# A nanobody interface with a Paenibacillus bleomycin resistance protein

The target was a bleomycin resistance protein from *Paenibacillus*, possibly a single domain of it.

Target sequence: MGFQCQVPILPVLSMDDSLAFYRDILGFDVAWVWNDNGYAAVKCGGVEFHLDVQESITTYRAHSYLFVEDVEEIHAVYKSKGVDIVQEIEQKPWGVKEFTIRELNGHRFRIAQQV

Starting nanobody (VHH): QVQLVESGGGLVQAGGSLRLSCAASGFLLDVLELAWYRQAPGKQRELVAAIYSGGATYYADFVKGRFTISRGNAKNTVYLQMNSLSVEDTAVYYCATRADDEYDILRPYWGQGTQVTVSS

Computed backbone of the complex, before any changes:
Amino acid sequence: MGFQCQVPILPVLSMDDSLAFYRDILGFDVAWVWNDNGYAAVKCGGVEFHLDVQESITTYRAHSYLFVEDVEEIHAVYKSKGVDIVQEIEQKPWGVKEFTIRELNGHRFRIAQQV
Amino acid sequence: QVQLVESGGGLVQAGGSLRLSCAASGFLLDVLELAWYRQAPGKQRELVAAIYSGGATYYADFVKGRFTISRGNAKNTVYLQMNSLSVEDTAVYYCATRADDEYDILRPYWGQGTQVTVSS
């Protein structure tokens, strides 16, 4: 099997709001916007998401790990910006230090560093 | 039934200030975003400011530090303090929220709008 990468597609309620949040608050770059502002890509380092506009969000809420070089640094930045931290930073018994954020469409990211 | 009600609009002289208020009635399980939009005649509705569930805020570039969004003591109350108003700020201002209802469905909710008119 020759899979090369994975790009999750996240349902979002509004592209303008979502791009503003991902770019200005989470620190992603907007890679492109397509389909009359209905579909877009955001990226940061080796991580990429697609954003897909929908009228409501029912069943799919993402819950993903994002591994980083310095979890304490990202935590301090996100906390200072007022990012919704739904689980505070702590060391887990499986060998990571992590915290969990919730973004504006209800998706959750575990920001983690291997320790 | 969820309803958003804006207030505080009106006629104001250029350079003046207004404070917009918005209160939600009805049942909302979890509020992820409270926002203000505006729509001037002949233009598309545009995002002015937002405050998110963690307290982070966003302002459109045209705000230029003149407006401040804030939450009230009630979870579903939001304000927009508008200072140094100019004629270009004339528009209908809409309160919006993105929230889960009792069935865990995330939906947008909109108010009916309040007119802001800035005279020179």

The site combined helical residues, including D17, A20, F21 and I25, with strand residue R102 and loops bearing L13, S56–R61, G82–D84 and L104–N105. Both chains were numbered sequentially, without an antibody scheme. All structures came from modelling and all effects on binding were calculated from them, not measured. Each mutant was built from, and compared with, the best design so far, termed the template.

## 1. L32S and G54R

Predicted affinity fell sharply with L32S in CDR1 and G54R in CDR2. Binder L32 had rested against target R102, L104 and N105, while G54 had grazed target G82–D84. The mutant could not be placed reliably, and either lost packing or added bulk may have been responsible.

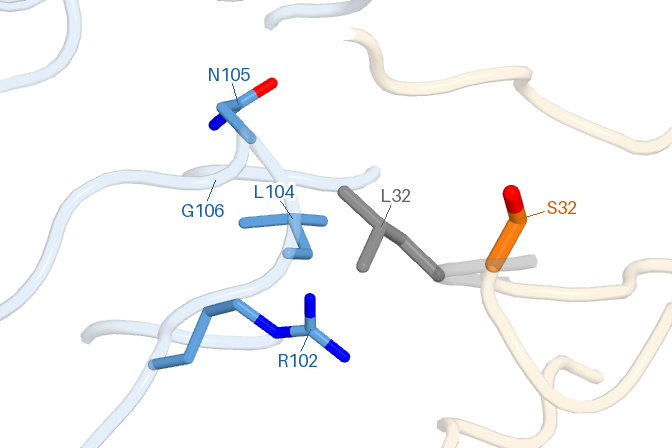
L32S overlaid on the template pose near target R102, L104 and N105, with the old side chain gray, the new one orange and target residues blue. These views use one predicted model apiece and draw its polar contacts as dashes; a bond that most other predictions lack is treated as absent in the text.

## 2. L106D and R107S

The CDR3 mutations L106D and R107S made the modelled interface deteriorate severely, leaving no dependable pose. L106 had packed against target L13, I57 and N105, whereas R107 made only glancing contact. A charged aspartate probably suited this partly hydrophobic patch poorly, although it was not tested alone.

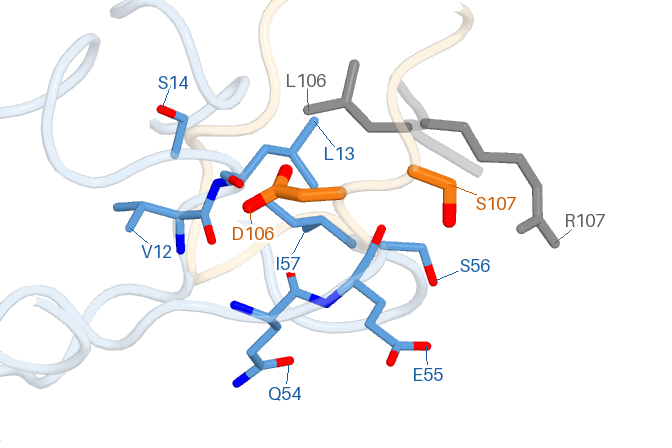
L106D and R107S overlaid on the template pose near target L13, S56 and I57.

## 3. I105T and L106V

With I105T and L106V in CDR3, predicted affinity fell. Threonine preserved the contact with target T58, and valine kept the backbone hydrogen bond to target I57. Leucine's packing against target L13, I57 and N105 disappeared, however, suggesting that valine was too short.

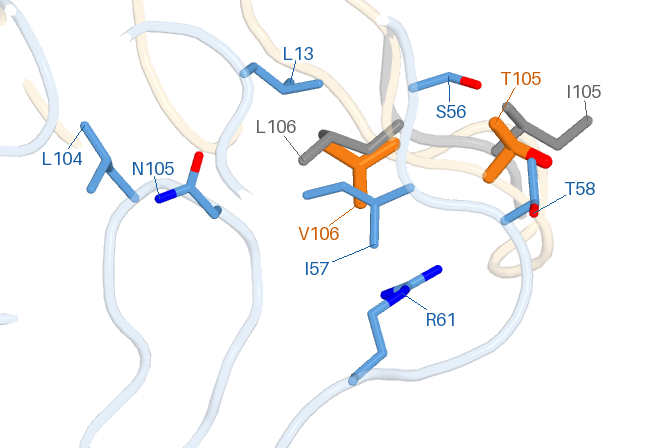
I105T and L106V beside target L13, I57, T58 and N105.

## 4. L32S and G54Y

Pairing L32S with G54Y lowered predicted affinity greatly. Serine shortened the side chain that had met target R102, L104 and N105, while tyrosine added a large ring near target G82–D84. No reliable complex emerged to distinguish their effects.

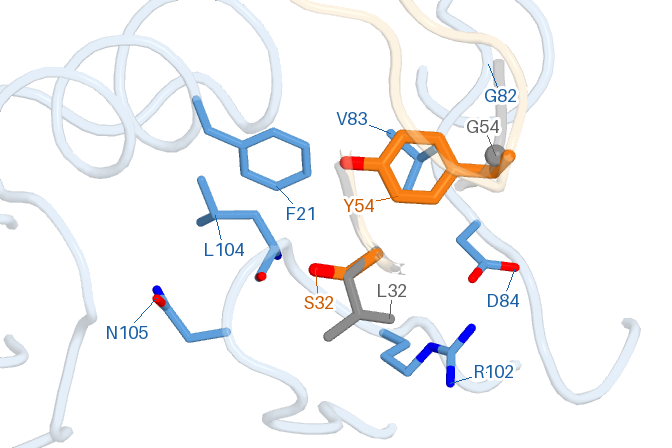
L32S and G54Y overlaid on the template pose near target G82, D84, R102 and L104.

## 5. G54T

G54T alone caused a steep fall in predicted affinity and left the binding orientation uncertain. The glycine made little contact itself, but adjoined binder G55 and A56, which both formed backbone hydrogen bonds with target G82. CDR2 may have needed its small size or conformational freedom to hold that arrangement.

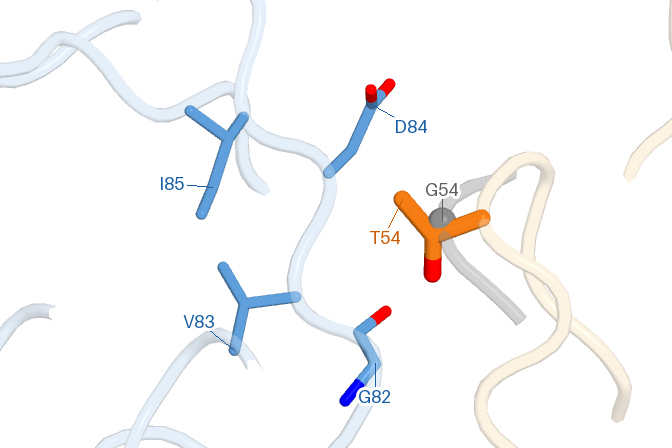
G54T overlaid on the template pose near target G82, V83 and D84.

## 6. R98I

The modelled interface deteriorated greatly with R98I in CDR3, and no convincing pose remained. R98 had lain against target L13 and formed a salt bridge with target D17. Isoleucine could not supply that charge, which may have mattered because binder E33 also lay near the same aspartate.

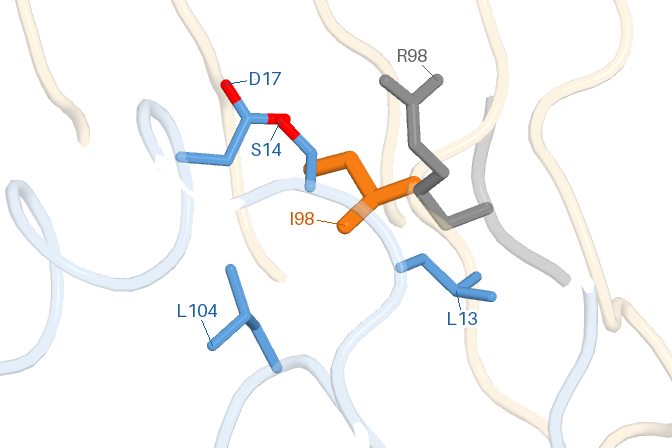
R98I overlaid on the template pose near target L13, D17 and L104.

## 7. G54M and A56M

G54M and A56M together brought a large fall in predicted affinity. A56 had fitted against target I25 and G82, with G54 beside the same target loop. Two long side chains plausibly crowded this close approach of CDR2, though their contacts could not be established.

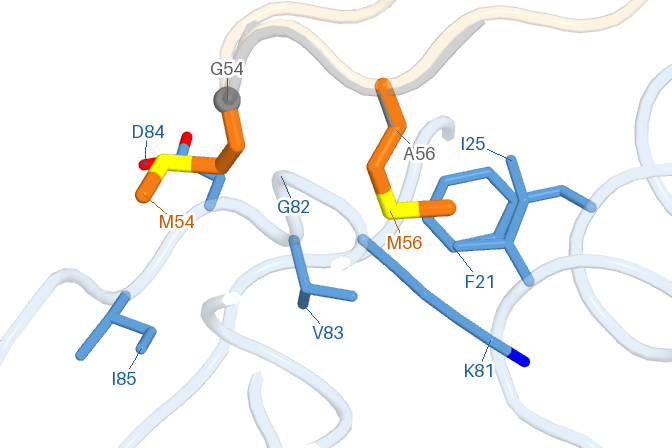
G54M and A56M overlaid on the template pose near target I25, G82 and D84.

## 8. Y58D and I105F

Predicted affinity dropped steeply with Y58D in CDR2 and I105F in CDR3. Y58 had contacted target A20, and I105 target T58. An extra carboxylate near the acidic helix or a bulky ring at the loop could each have interfered, but the pose was too uncertain to tell.

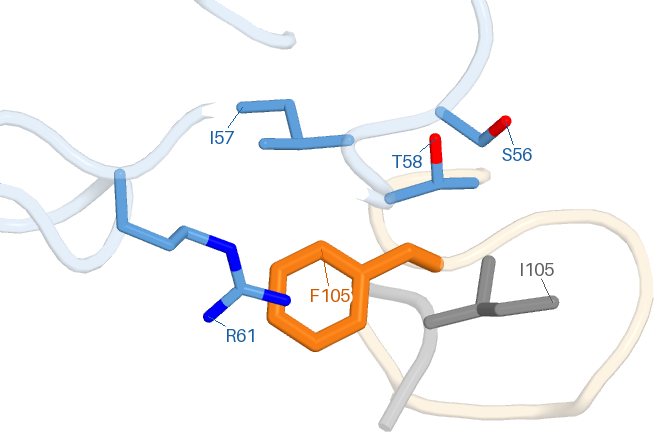
I105F overlaid on the template pose near target I57, T58 and R61.

## 9. G54N and T57F

The CDR2 pair G54N and T57F produced a severe deterioration of the modelled interface, with no trustworthy placement. T57 had only brushed target I25. The result agreed with the other replacements of G54, although the phenylalanine may also have contributed.

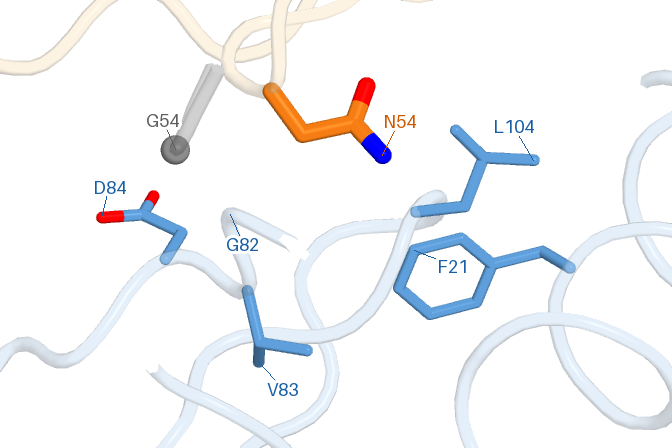
G54N beside target G82, V83 and D84.

## 10. A56N

On its own, A56N reduced predicted affinity sharply and left the complex poorly defined. Alanine had packed against target I25 while its backbone bonded to target G82. The larger, polar asparagine was probably a poor match for this snug, nonpolar contact.

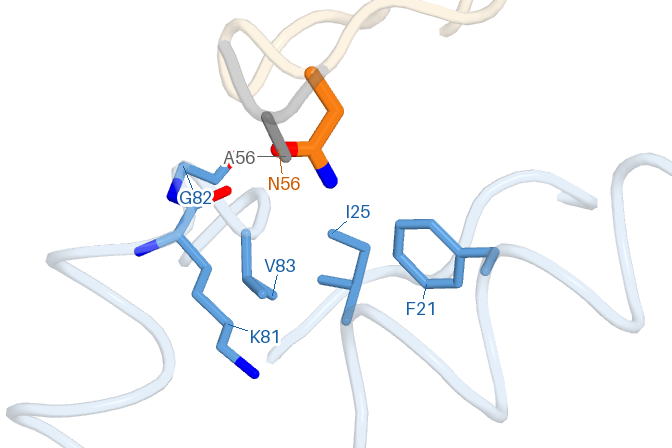
A56N beside target F21, I25 and G82.

## 11. D30Y and T57P

With D30Y in CDR1 and T57P in CDR2, the modelled interface deteriorated greatly. Tyrosine removed the charge that had paired with target R102, and proline may have distorted the backbone next to binder A56. Without a credible pose, neither explanation could be preferred.

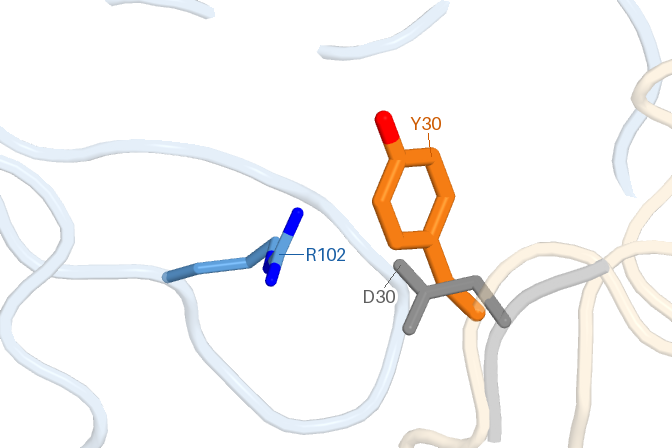
D30Y beside target R102.

## 12. E33G and D100L

Predicted affinity rose with E33G in CDR1 and D100L in CDR3, and this mutant became the template. Glycine removed a negative charge near target D17, while leucine gave up a salt bridge to target R61. Binder Y52 gained packing and a hydrogen bond with target D17, and R98 bonded to the backbone of target L104. Meanwhile, binder Y37 lost its bond to target D17, and L32 its packing with target L104. Relief of charge repulsion was a plausible cause, although neither mutation was isolated.

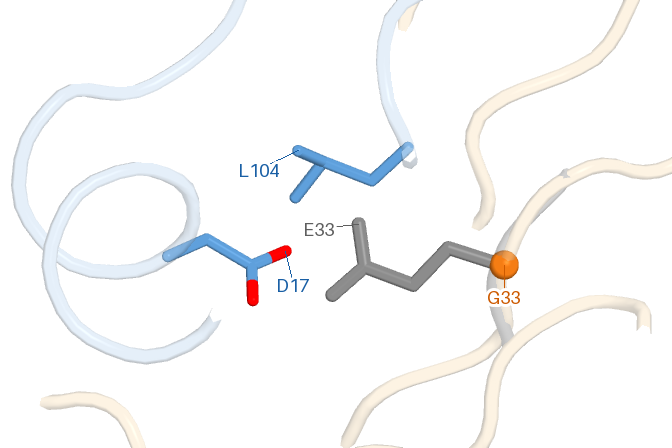
E33G beside target D17 and L104.

## 13. Y52H and P108Q

Y52H in CDR2 and P108Q in CDR3 improved the modelled interface, and both were carried forward. Histidine retained tyrosine's packing with target F21 and L104, but exchanged target D17 and I25 for D84, E103 and a hydrogen bond to the R102 backbone. Binder Y58 picked up target D17 and F21. Glutamine loosened proline's contact with target L13, and binder R98 lost a hydrogen bond to target N105. The smaller ring may have let CDR2 settle more favorably, but the gain belonged to the pair.

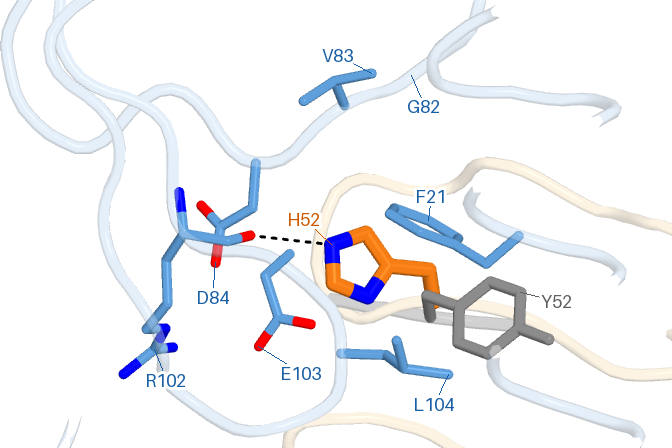
Y52H among target F21, D84, R102, E103 and L104.

## 14. A50S and D104P

A50S in CDR2 and D104P in CDR3 sent predicted affinity far below the template's, with no reliable pose. A50 had scarcely reached target D17, whereas D104 held target R61 through a salt bridge and a backbone hydrogen bond. Proline removed the charge and may have reshaped the loop; serine's share remained unknown.

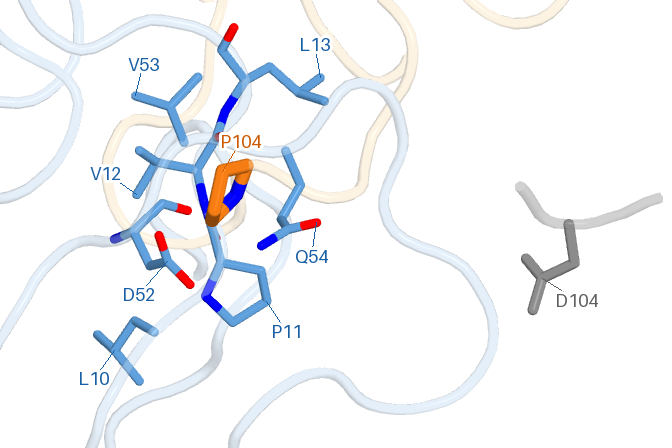
D104P overlaid on the template pose, with target L10–L13 and D52–Q54.

## 15. D104Y

The single mutation D104Y lowered predicted affinity. The backbone hydrogen bond to target R61 survived, but the salt bridge was lost, as was the bond from binder R98 to the target L104 backbone. This suggested that the negative charge itself was useful here.

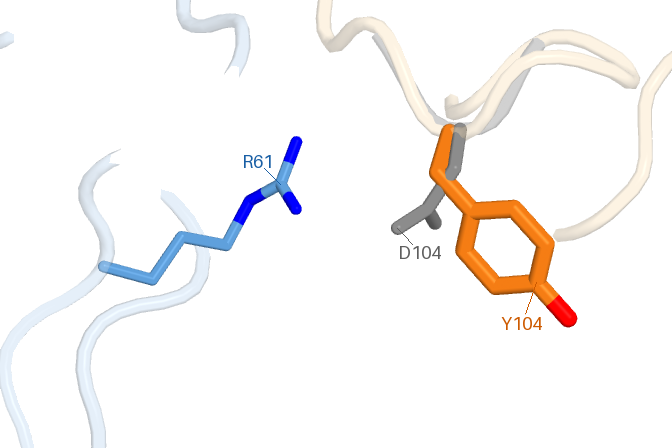
D104Y beside target R61.

## 16. S53I and L106I

The modelled interface deteriorated with S53I in CDR2 and L106I in CDR3. Serine's hydrogen bond to target D84 gave way to nonpolar packing, probably a poor trade beside a carboxylate. I106 kept the backbone bond to target I57 but packed against target R61 instead of L13, I57 and N105. Binder Y58 also lost its bond to target D17. Either mutation could have been responsible.

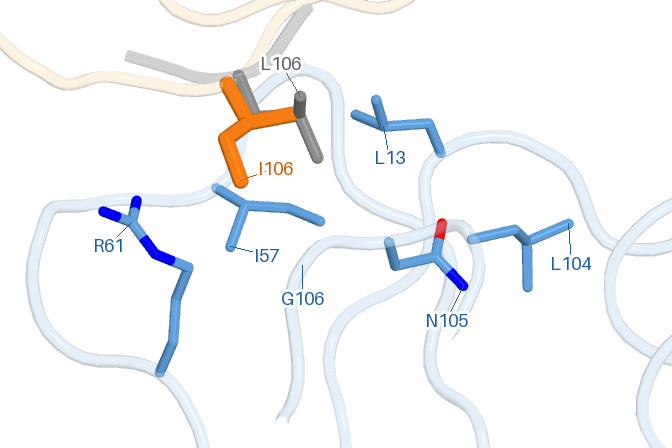
L106I among target L13, I57, R61 and N105.

## 17. R98I

In the current template, R98I raised predicted affinity and was retained. Isoleucine preserved packing with target L13 and L104 while surrendering the salt bridge to target D17 and the hydrogen bond to the L104 backbone. Binder L32 regained target L104 and N105, and H52 bonded to target D17 in place of its contacts with D84, R102 and E103.

The contrast with mutant 6 suggested that, once binder E33 was gone, arginine was no longer needed to offset neighboring acids. The two templates also differed at three other positions, so this remained an inference.

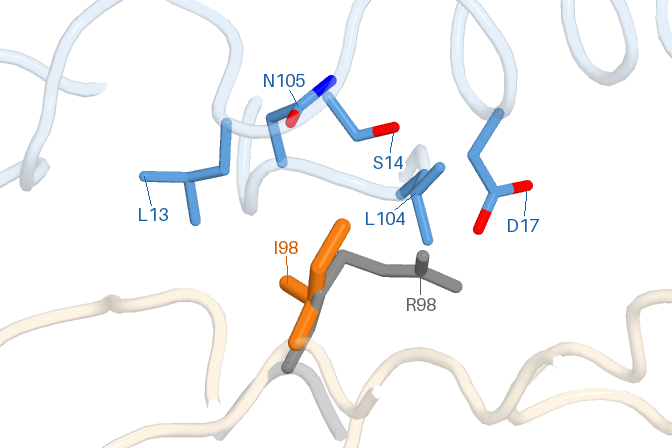
R98I among target L13, D17, L104 and N105.

## 18. L106F and R107I

Predicted affinity fell heavily with L106F and R107I, and the nanobody could not be positioned with confidence. L106 had packed against target I57 and R61, and R107 against target S56. An oversized ring or the replacement of the flexible, charged arginine may have disturbed this stretch of CDR3.

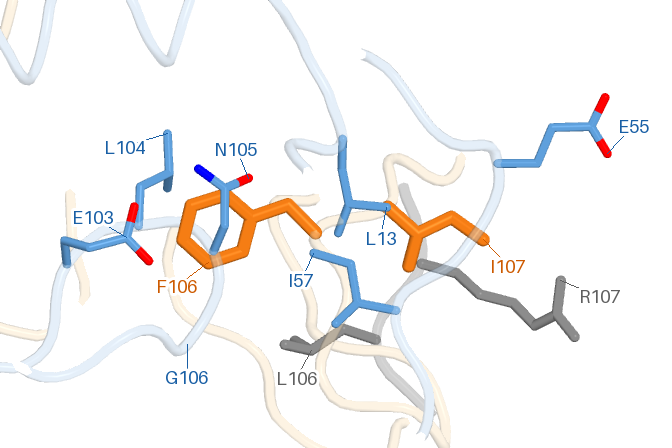
L106F and R107I overlaid on the template pose near target L13, I57 and N105.

## The final design and the preferences of the site

Mutant 17 was the best design overall. It carried E33G, Y52H, R98I, D100L and P108Q, and had a confidently modelled interface with predicted affinity far above that of the starting nanobody.

Final sequence: QVQLVESGGGLVQAGGSLRLSCAASGFLLDVLGLAWYRQAPGKQRELVAAIHSGGATYYADFVKGRFTISRGNAKNTVYLQMNSLSVEDTAVYYCATIALDEYDILRQYWGQGTQVTVSS

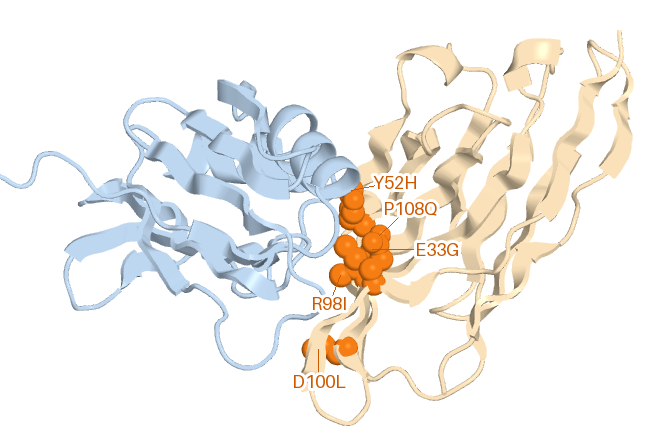
The final complex, with the target pale blue, the binder pale orange and side chains that differ from the start as orange spheres.

The predictions favored a compact CDR2 whose backbone paired with target G82, with glycine at binder position 54 and alanine at 56. Paired mutations gave weaker support to a small hydrogen-bonding residue at 53, facing target D84, and histidine at 52, against target D17, F21 and L104. In CDR3, they favored aspartate at 104 for target R61 and leucine at 106 beside target I57, although that leucine was never changed alone. Binder D30 and L32 supplied charge and packing around target R102, and Y58 lay along the helix.

Near target D17, the preferred combination was no acid at binder position 33 and hydrophobic isoleucine at 98, against target L13 and L104. The changes to avoid, on these predictions, were enlarging binder positions 54 or 56, removing the charge at 104, replacing L106, and removing R98 while the starting residues around it, notably E33, remained.